# Side-chain changes at an antibody interface with a Thiothrix PepSY-like protein

A surface that mixes carboxylates, exposed nonpolar side chains and a glycine-rich loop poses a problem of chemical matching: a binder must cover the greasy parts without burying charges or backbone groups unpartnered. Here that surface belonged to a beta-lactamase-inhibitor-like PepSY-like domain-containing protein from Thiothrix, and the binder was an antibody Fv. All structures and outcomes are model predictions, and none has been checked by experiment.

Target sequence: MKQVLLATILLGALPTALAFDTACDPLIKASEAKLAQESWHSVTETKDEKIQAIKLKGEYFVEFDGKWQKAPMDMDQAEKAAIELIKSDTIKITDCKEENPETVDGVEMMVFSYSSEMLGSGIPKTTSKLYIGKEDGLPYKTLLDQEGSMNTIKYKDISPPKI

Starting Fv: VH: QVQLVQSGAEVKKPGASVKVSCKASGYTSKRNLIHWVRQAPGQGLEWIGYINPYYGITYYNQKFKNRVTMTRDTSTSTAYMELSRLRSEDTAVYYCARERNLGIFFFPAFHIWGQGTTLTVSS VL: DIQMTQSPSSLSASVGDRVTITCKASQSLSKYLPILVNWYQQKPGKAPKLLIYANSILLSGVPSRFSGSGSGTDFTLTISPVQAEDFATYYCQQGLGDTWTFGAGTKLELK

The predicted pose of the binder on its target:
Amino acid sequence: MKQVLLATILLGALPTALAFDTACDPLIKASEAKLAQESWHSVTETKDEKIQAIKLKGEYFVEFDGKWQKAPMDMDQAEKAAIELIKSDTIKITDCKEENPETVDGVEMMVFSYSSEMLGSGIPKTTSKLYIGKEDGLPYKTLLDQEGSMNTIKYKDISPPKI
Amino acid sequence: QVQLVQSGAEVKKPGASVKVSCKASGYTSKRNLIHWVRQAPGQGLEWIGYINPYYGITYYNQKFKNRVTMTRDTSTSTAYMELSRLRSEDTAVYYCARERNLGIFFFPAFHIWGQGTTLTVSS
Amino acid sequence: DIQMTQSPSSLSASVGDRVTITCKASQSLSKYLPILVNWYQQKPGKAPKLLIYANSILLSGVPSRFSGSGSGTDFTLTISPVQAEDFATYYCQQGLGDTWTFGAGTKLELK
Repeated sequence: MKQVLLATILLGALPTALAFDTACDPLIKASEAKLAQESWHSVTETKDEKIQAIKLKGEYFVEFDGKWQKAPMDMDQAEKAAIELIKSDTIKITDCKEENPETVDGVEMMVFSYSSEMLGSGIPKTTSKLYIGKEDGLPYKTLLDQEGSMNTIKYKDISPPKI
Repeated sequence: QVQLVQSGAEVKKPGASVKVSCKASGYTSKRNLIHWVRQAPGQGLEWIGYINPYYGITYYNQKFKNRVTMTRDTSTSTAYMELSRLRSEDTAVYYCARERNLGIFFFPAFHIWGQGTTLTVSS
Repeated sequence: DIQMTQSPSSLSASVGDRVTITCKASQSLSKYLPILVNWYQQKPGKAPKLLIYANSILLSGVPSRFSGSGSGTDFTLTISPVQAEDFATYYCQQGLGDTWTFGAGTKLELK
């Protein structure tokens, strides 16, 4: 299973449908709220890697290995497809739990923990924490794993990247 | 910078087995996969499968599923590929390659390759 | 079970030329995003080297004379202008689903 795969389970819905846990709805709602935004700057950082993406004025840009380039796809369309994979239980989201709220950079956050597993990825079930702005419902931060991998998203004062 | 160093050339007879090693030096992560790819003389590249060297999780191309076994030794940062019941058609250079995997927002490709291990299968 | 048909199998070019290498997938790769088509360069006796991933993203350190594009079943690698160090064999690769498939390769030769 590849990252950001758009494997559609359109005609292959199994008779034994796996029920998406409604306790996990905040993950979907946060993504939908982000999809409605005109601009954002996303930074993902692991021990090995830093990946950035920007949406601005209907265009998408990615930065891999220190170089900004025009994104190879409509990133909102890719995110919508990932939501469908979650809803179809192809990306399994489990163990969804609301944690104690926190304040991050002056913004009150609902904190939501969940586990994810992607078939064929070679990666076992991973626990994550999602930080959602209480007032706007937007995702601002995700602790992607227990090892310091993190995503952060900004929605204001987004500058075009230097290409 | 990660480097992948493979074991040396092998000469085998039909029916034997071979085990090729791939040692990672430099930093590696639990999310990285080691792929195996072979190239017969004058031919293109053929994907065999992968192992996650931290977790030991494997996935094999169906063509090889009954003859290939991938293992690892976490203490030496080494992945292994064993191919059994060798035939002359298995004569090839065998490469290991590292895939970067950052979760659902990663664009997978084989960024880092070992130098290759030549296998000759002849009677 | 996606096949990648790469063409031409070989071509000759002079330094300064514009070269286009194509791969055709046995089914559309554009229905799903991102399009997982990668391009590799291989010189004799050497391991392949990644040039382009996700259809059009140029790996850092790869010269801008290389570019990738395509949609549906049809994908291209373009080299313009060809330099002396570009004479090599080029492979496309697709990664839709759980498997990886390479094209058969295109050998780019001087002249």

Numbering is sequential along each chain and follows no antibody scheme. Each candidate was built on the current lead, initially the starting Fv, and compared with it.

## The acidic edge and the F64 patch

The first candidate combined heavy-chain I to L at position 57 and N to D at position 101 with light-chain L to T at position 33, and was a poorer predicted binder. Heavy-chain I57 had rested on target G122, heavy-chain N101 had grazed target S121 and I123, and light-chain L33 had lain against target L6 and M73. Threonine offers less nonpolar surface than leucine, but the candidate could not be placed reliably on the target, and no single change could be blamed.

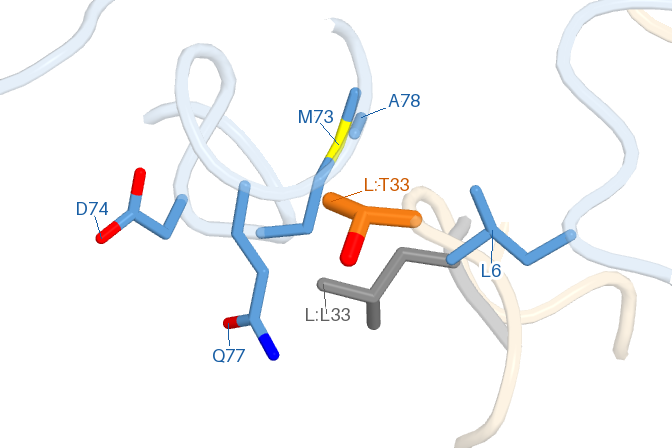
Light-chain L to T at position 33, overlaid on the earlier pose near target L6, M73 and A78, with the old side chain gray, the new one orange and target residues blue. Here and below, any dashes link polar atoms that lie close in one sampled model; the text goes by what most predictions agree on, which may be fewer bonds.

Heavy-chain S to H at position 29 and R to Y at position 100, with light-chain K to V at position 31, also gave a poorer predicted binder. Of the three original residues, only heavy-chain R100 had been firmly engaged, forming salt bridges with target E49 and D65. Losing its charge was a plausible cause, although the new binding geometry was uncertain.

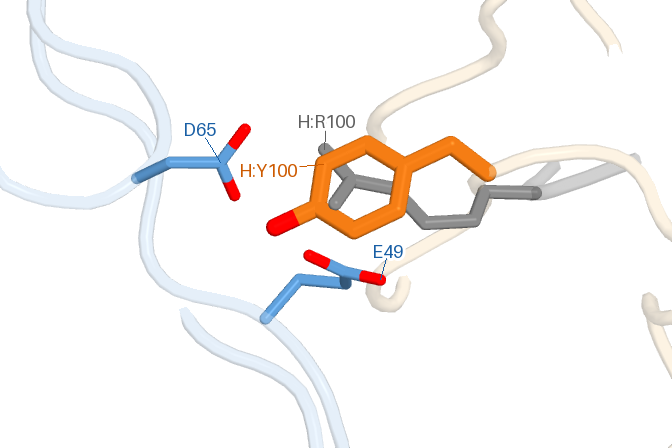
Heavy-chain R to Y at position 100, overlaid on the earlier pose beside target E49 and D65.

A lone light-chain change, I to H at position 57, made the Fv a poorer predicted binder. The isoleucine had packed against target F64 and P72, whereas histidine yielded no dependable pose. A polar imidazole probably suited this nonpolar patch less well than an aliphatic side chain.

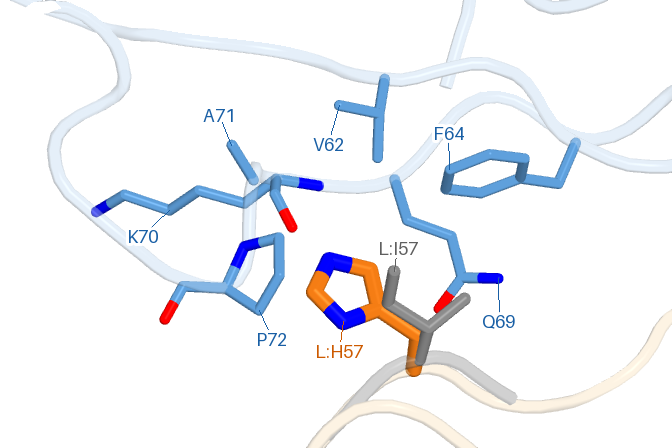
Light-chain I to H at position 57, overlaid on the earlier pose near target V62, F64, Q69 and P72.

With heavy-chain F to L at position 107, the candidate was a comparable predicted binder, and the current lead stayed. Phenylalanine had covered target F64 and M73, while leucine reached only F64. Light-chain L36 also left target K2, without evident cost.

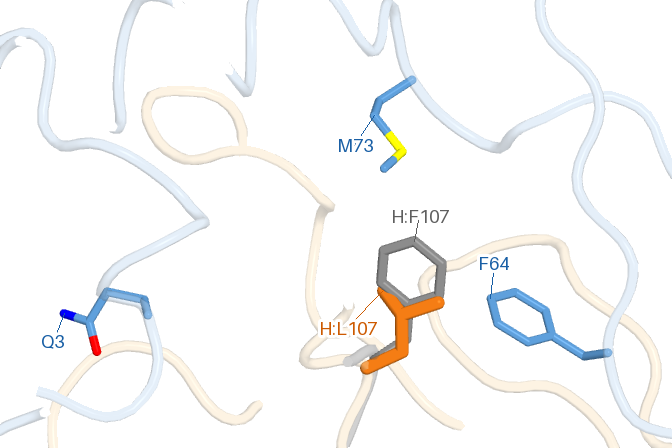
Heavy-chain F to L at position 107, with target Q3, F64 and M73.

Heavy-chain R to Y at position 31 left predicted binding about level and was not kept. Tyrosine preserved the packing on target I123, added target T46 and replaced the salt bridge to target D145 with a hydrogen bond. Heavy-chain K30 took over that salt bridge, which may have compensated for the missing charge.

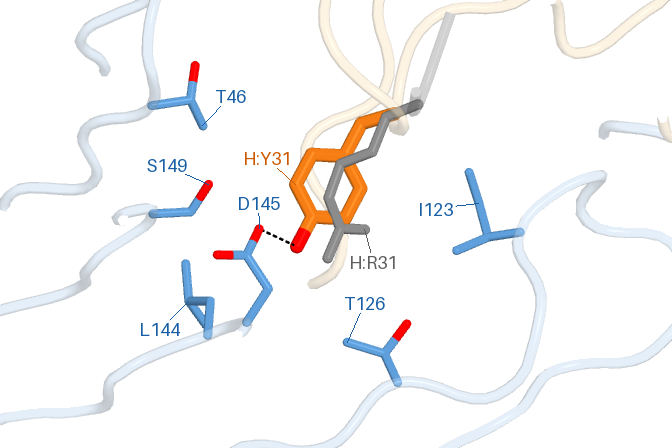
Heavy-chain R to Y at position 31, with target T46, I123 and D145.

The candidate carrying heavy-chain F to V at position 107 was neither a better nor a poorer predicted binder, and was set aside. Valine held neither target F64 nor M73, and light-chain A54 lost target P72. Together with the leucine result, this suggested that the aromatic ring was dispensable in the starting pose.

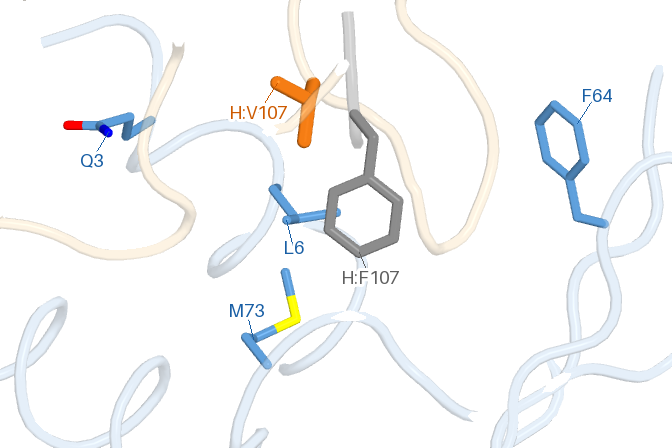
Heavy-chain F to V at position 107, with target L6, F64 and M73.

## The CDR3 loops and the target's N-terminal segment

Combining heavy-chain I to F at position 104 and F to G at position 106 with light-chain L to I at position 29 produced a poorer predicted binder. None of the original residues had touched the target consistently. The new heavy-chain F104 lay against target I51, Q52, A53, V62 and M75, but the Fv shifted and heavy-chain R100 lost its salt bridges to target E49 and D65. The added packing apparently did not repay that loss, and glycine may also have loosened the loop.

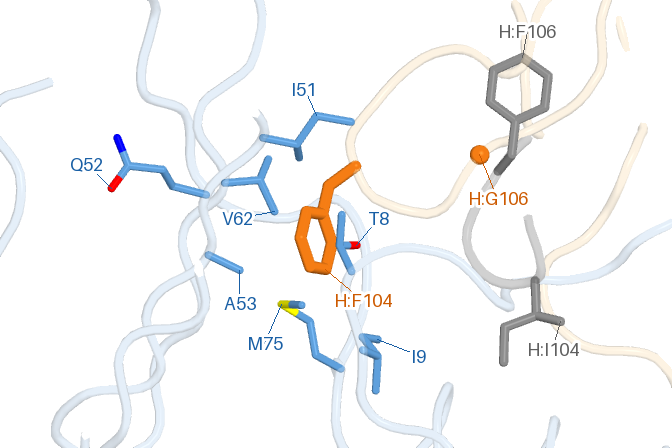
Heavy-chain I to F at position 104 and F to G at position 106 near target I51, V62 and M75, with the old binder overlaid on the new pose.

Three heavy-chain changes, Y to V at position 27, R to Y at position 100 and N to D at position 101, together made a poorer predicted binder. Heavy-chain Y27 had leaned on target K47 and D48, and no trustworthy pose emerged to show what replaced this. Removing arginine while adding aspartate made CDR-H3 more negative beside an acidic surface, so repulsion may have contributed.

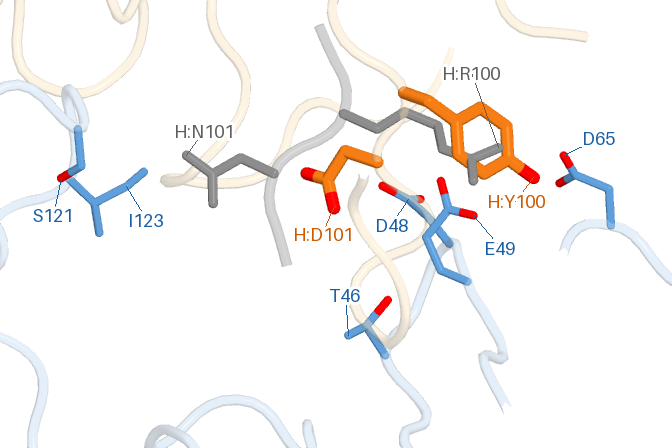
Heavy-chain R to Y at position 100 and N to D at position 101, overlaid on the earlier pose near target D48, E49, D65 and S121.

Light-chain L to S at position 96 gave a far better predicted binder, which became the current lead. Leucine had made no stable contact and serine only brushed target M1, so direct contacts did not explain the gain. The Fv repositioned: heavy-chain F107 and P108 met target V4, and light-chain Y32 met target A81, while some packing on target K2 and M73 disappeared. A small polar residue may have let CDR-L3 accommodate this arrangement.

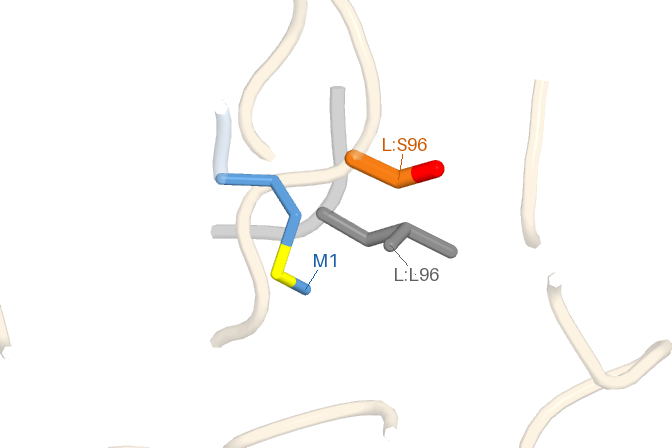
Light-chain L to S at position 96, with target M1.

The next candidate carried heavy-chain F to G at position 106 with light-chain K to E at position 31 and S to Y at position 96. It was a poorer predicted binder. In the current lead, heavy-chain F106 had settled against target L5, a contact that glycine could not supply. Light-chain E31 merely skimmed target M73, and light-chain Y96 found no steady partner. Either the missing ring or the renewed bulk in CDR-L3 might have mattered, but the three changes were not separated.

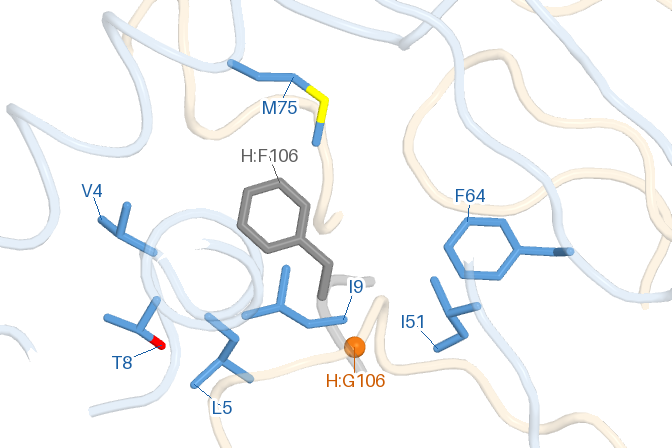
Heavy-chain F to G at position 106, with target V4, L5, F64 and M75.

On its own, heavy-chain P to T at position 108 yielded a poorer predicted binder. Proline had packed against target V4, whereas threonine hardly reached target K2. As the pose moved, heavy-chain F107 traded target V4 for M73, and light-chain Y32 left target A81 and E84. Proline's rigidity may have supported that particular arrangement of the loops.

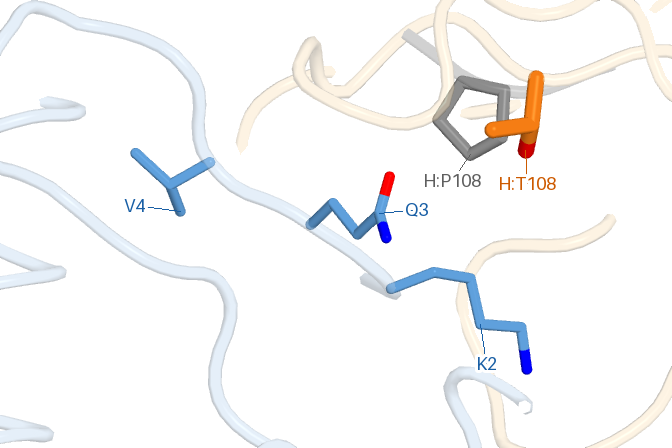
Heavy-chain P to T at position 108, with target K2, Q3 and V4.

## The surface around target P72 and M73

Heavy-chain P to T at position 108 then appeared alongside heavy-chain H to D at position 111 and light-chain I to L at position 57. This candidate was a better predicted binder, and all three changes were carried forward. In a shifted pose, light-chain L57 retained isoleucine's contacts with target Q69 and P72 and extended to V62 and F64. Heavy-chain T108 lay against target K2, while heavy-chain position 111 had no steady contact before or after. Since threonine alone had been unfavorable, the gain presumably required one or both companions. Leucine's broader packing was the visible explanation, but it was not isolated.

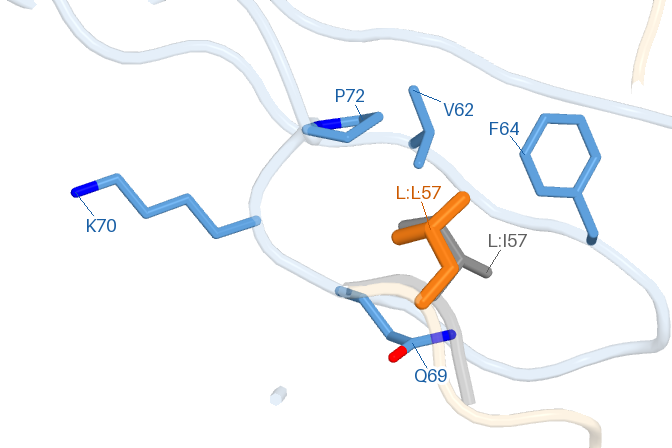
Light-chain I to L at position 57, with target V62, F64, Q69 and P72.

Light-chain P to F at position 34 produced a better predicted binder and replaced the current lead. Proline had contacted target P72 and M73, whereas phenylalanine spanned M73 and the helical A78. With the accompanying movement, heavy-chain F107 gained target P72 and M75, and light-chain Y32 exchanged target Q3 for T90. The larger ring plausibly suited the methionine and alanine surface, although releasing proline's backbone constraint could also have helped.

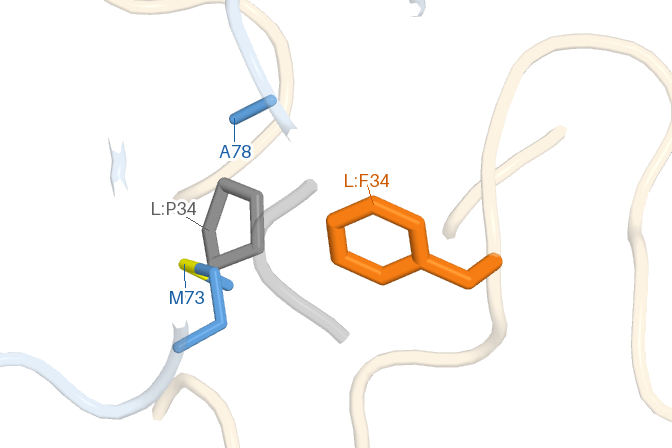
Light-chain P to F at position 34 beside target M73 and A78, with the old binder overlaid on the new pose.

Changing light-chain N to R at position 55 resulted in a poorer predicted binder. Asparagine had only grazed target P72, while arginine hydrogen-bonded to its backbone. The Fv shifted, however, separating heavy-chain L33 from target G122, heavy-chain F107 from target M75 and light-chain Y32 from target T90. The new contacts seemed to be worth less than the packing they displaced.

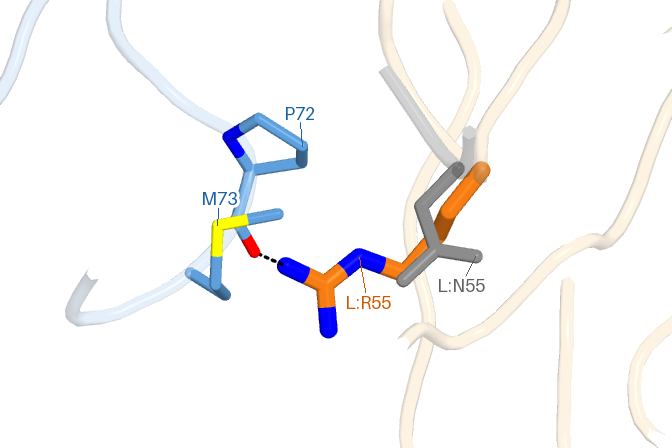
Light-chain N to R at position 55, with target P72 and M73.

Heavy-chain Y to I at position 55 and L to A at position 102, together with light-chain L to W at position 36, made a far poorer predicted binder. Heavy-chain I55 still met target P124, and light-chain W36 touched target P72 as well as M73. Heavy-chain A102 scarcely reached target F64, where leucine had packed, and heavy-chain F107 lost target P72 and M75 as the pose changed. A gap left by alanine or crowding by tryptophan could have contributed, though neither was examined alone.

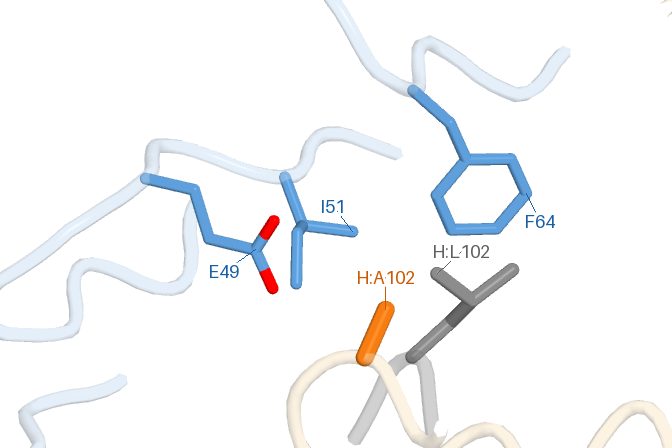
Heavy-chain L to A at position 102, with target E49, I51 and F64.

## The interface as a whole

The best design overall carried light-chain P to F at position 34, I to L at position 57 and L to S at position 96, with heavy-chain P to T at position 108 and H to D at position 111. It was a far better predicted binder than the starting Fv, and its interface was modelled with confidence.

Final Fv: VH: QVQLVQSGAEVKKPGASVKVSCKASGYTSKRNLIHWVRQAPGQGLEWIGYINPYYGITYYNQKFKNRVTMTRDTSTSTAYMELSRLRSEDTAVYYCARERNLGIFFFTAFDIWGQGTTLTVSS VL: DIQMTQSPSSLSASVGDRVTITCKASQSLSKYLFILVNWYQQKPGKAPKLLIYANSLLLSGVPSRFSGSGSGTDFTLTISPVQAEDFATYYCQQGSGDTWTFGAGTKLELK

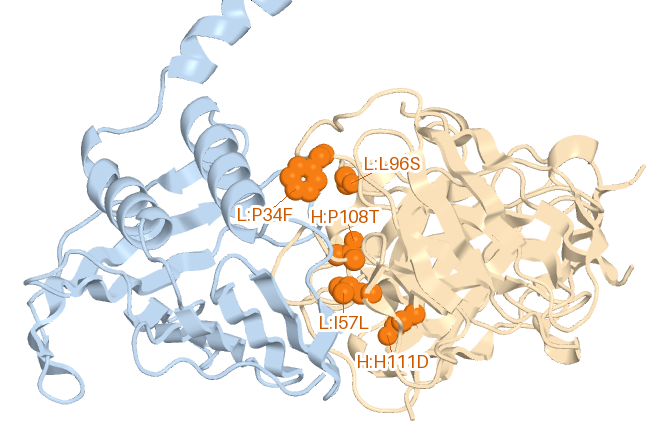
The whole final complex, with the target pale blue, the binder pale orange and the side chains that differ from the start as orange spheres.

The predictions favored positive charge opposite the target's acids, with heavy-chain K30, R31 and R100 pairing with target E147, D145 and E49, respectively, although tyrosine was tolerated at heavy-chain position 31. Heavy-chain Y27 engaged target K47 and D48, and heavy-chain Y50 and N52, which were never varied, hydrogen-bonded to the backbone of the glycine-rich loop.

Across the nonpolar face, the predictions favored an aliphatic residue at light-chain position 57 and phenylalanine at light-chain position 34, supported by a small serine at light-chain position 96. Hydrophobic bulk at heavy-chain positions 102 and 106 also appeared worth keeping, on the evidence of combined changes only. They argued against histidine at light-chain position 57, arginine at light-chain position 55, combinations that removed heavy-chain R100, and extra packing bought at the expense of its salt bridges.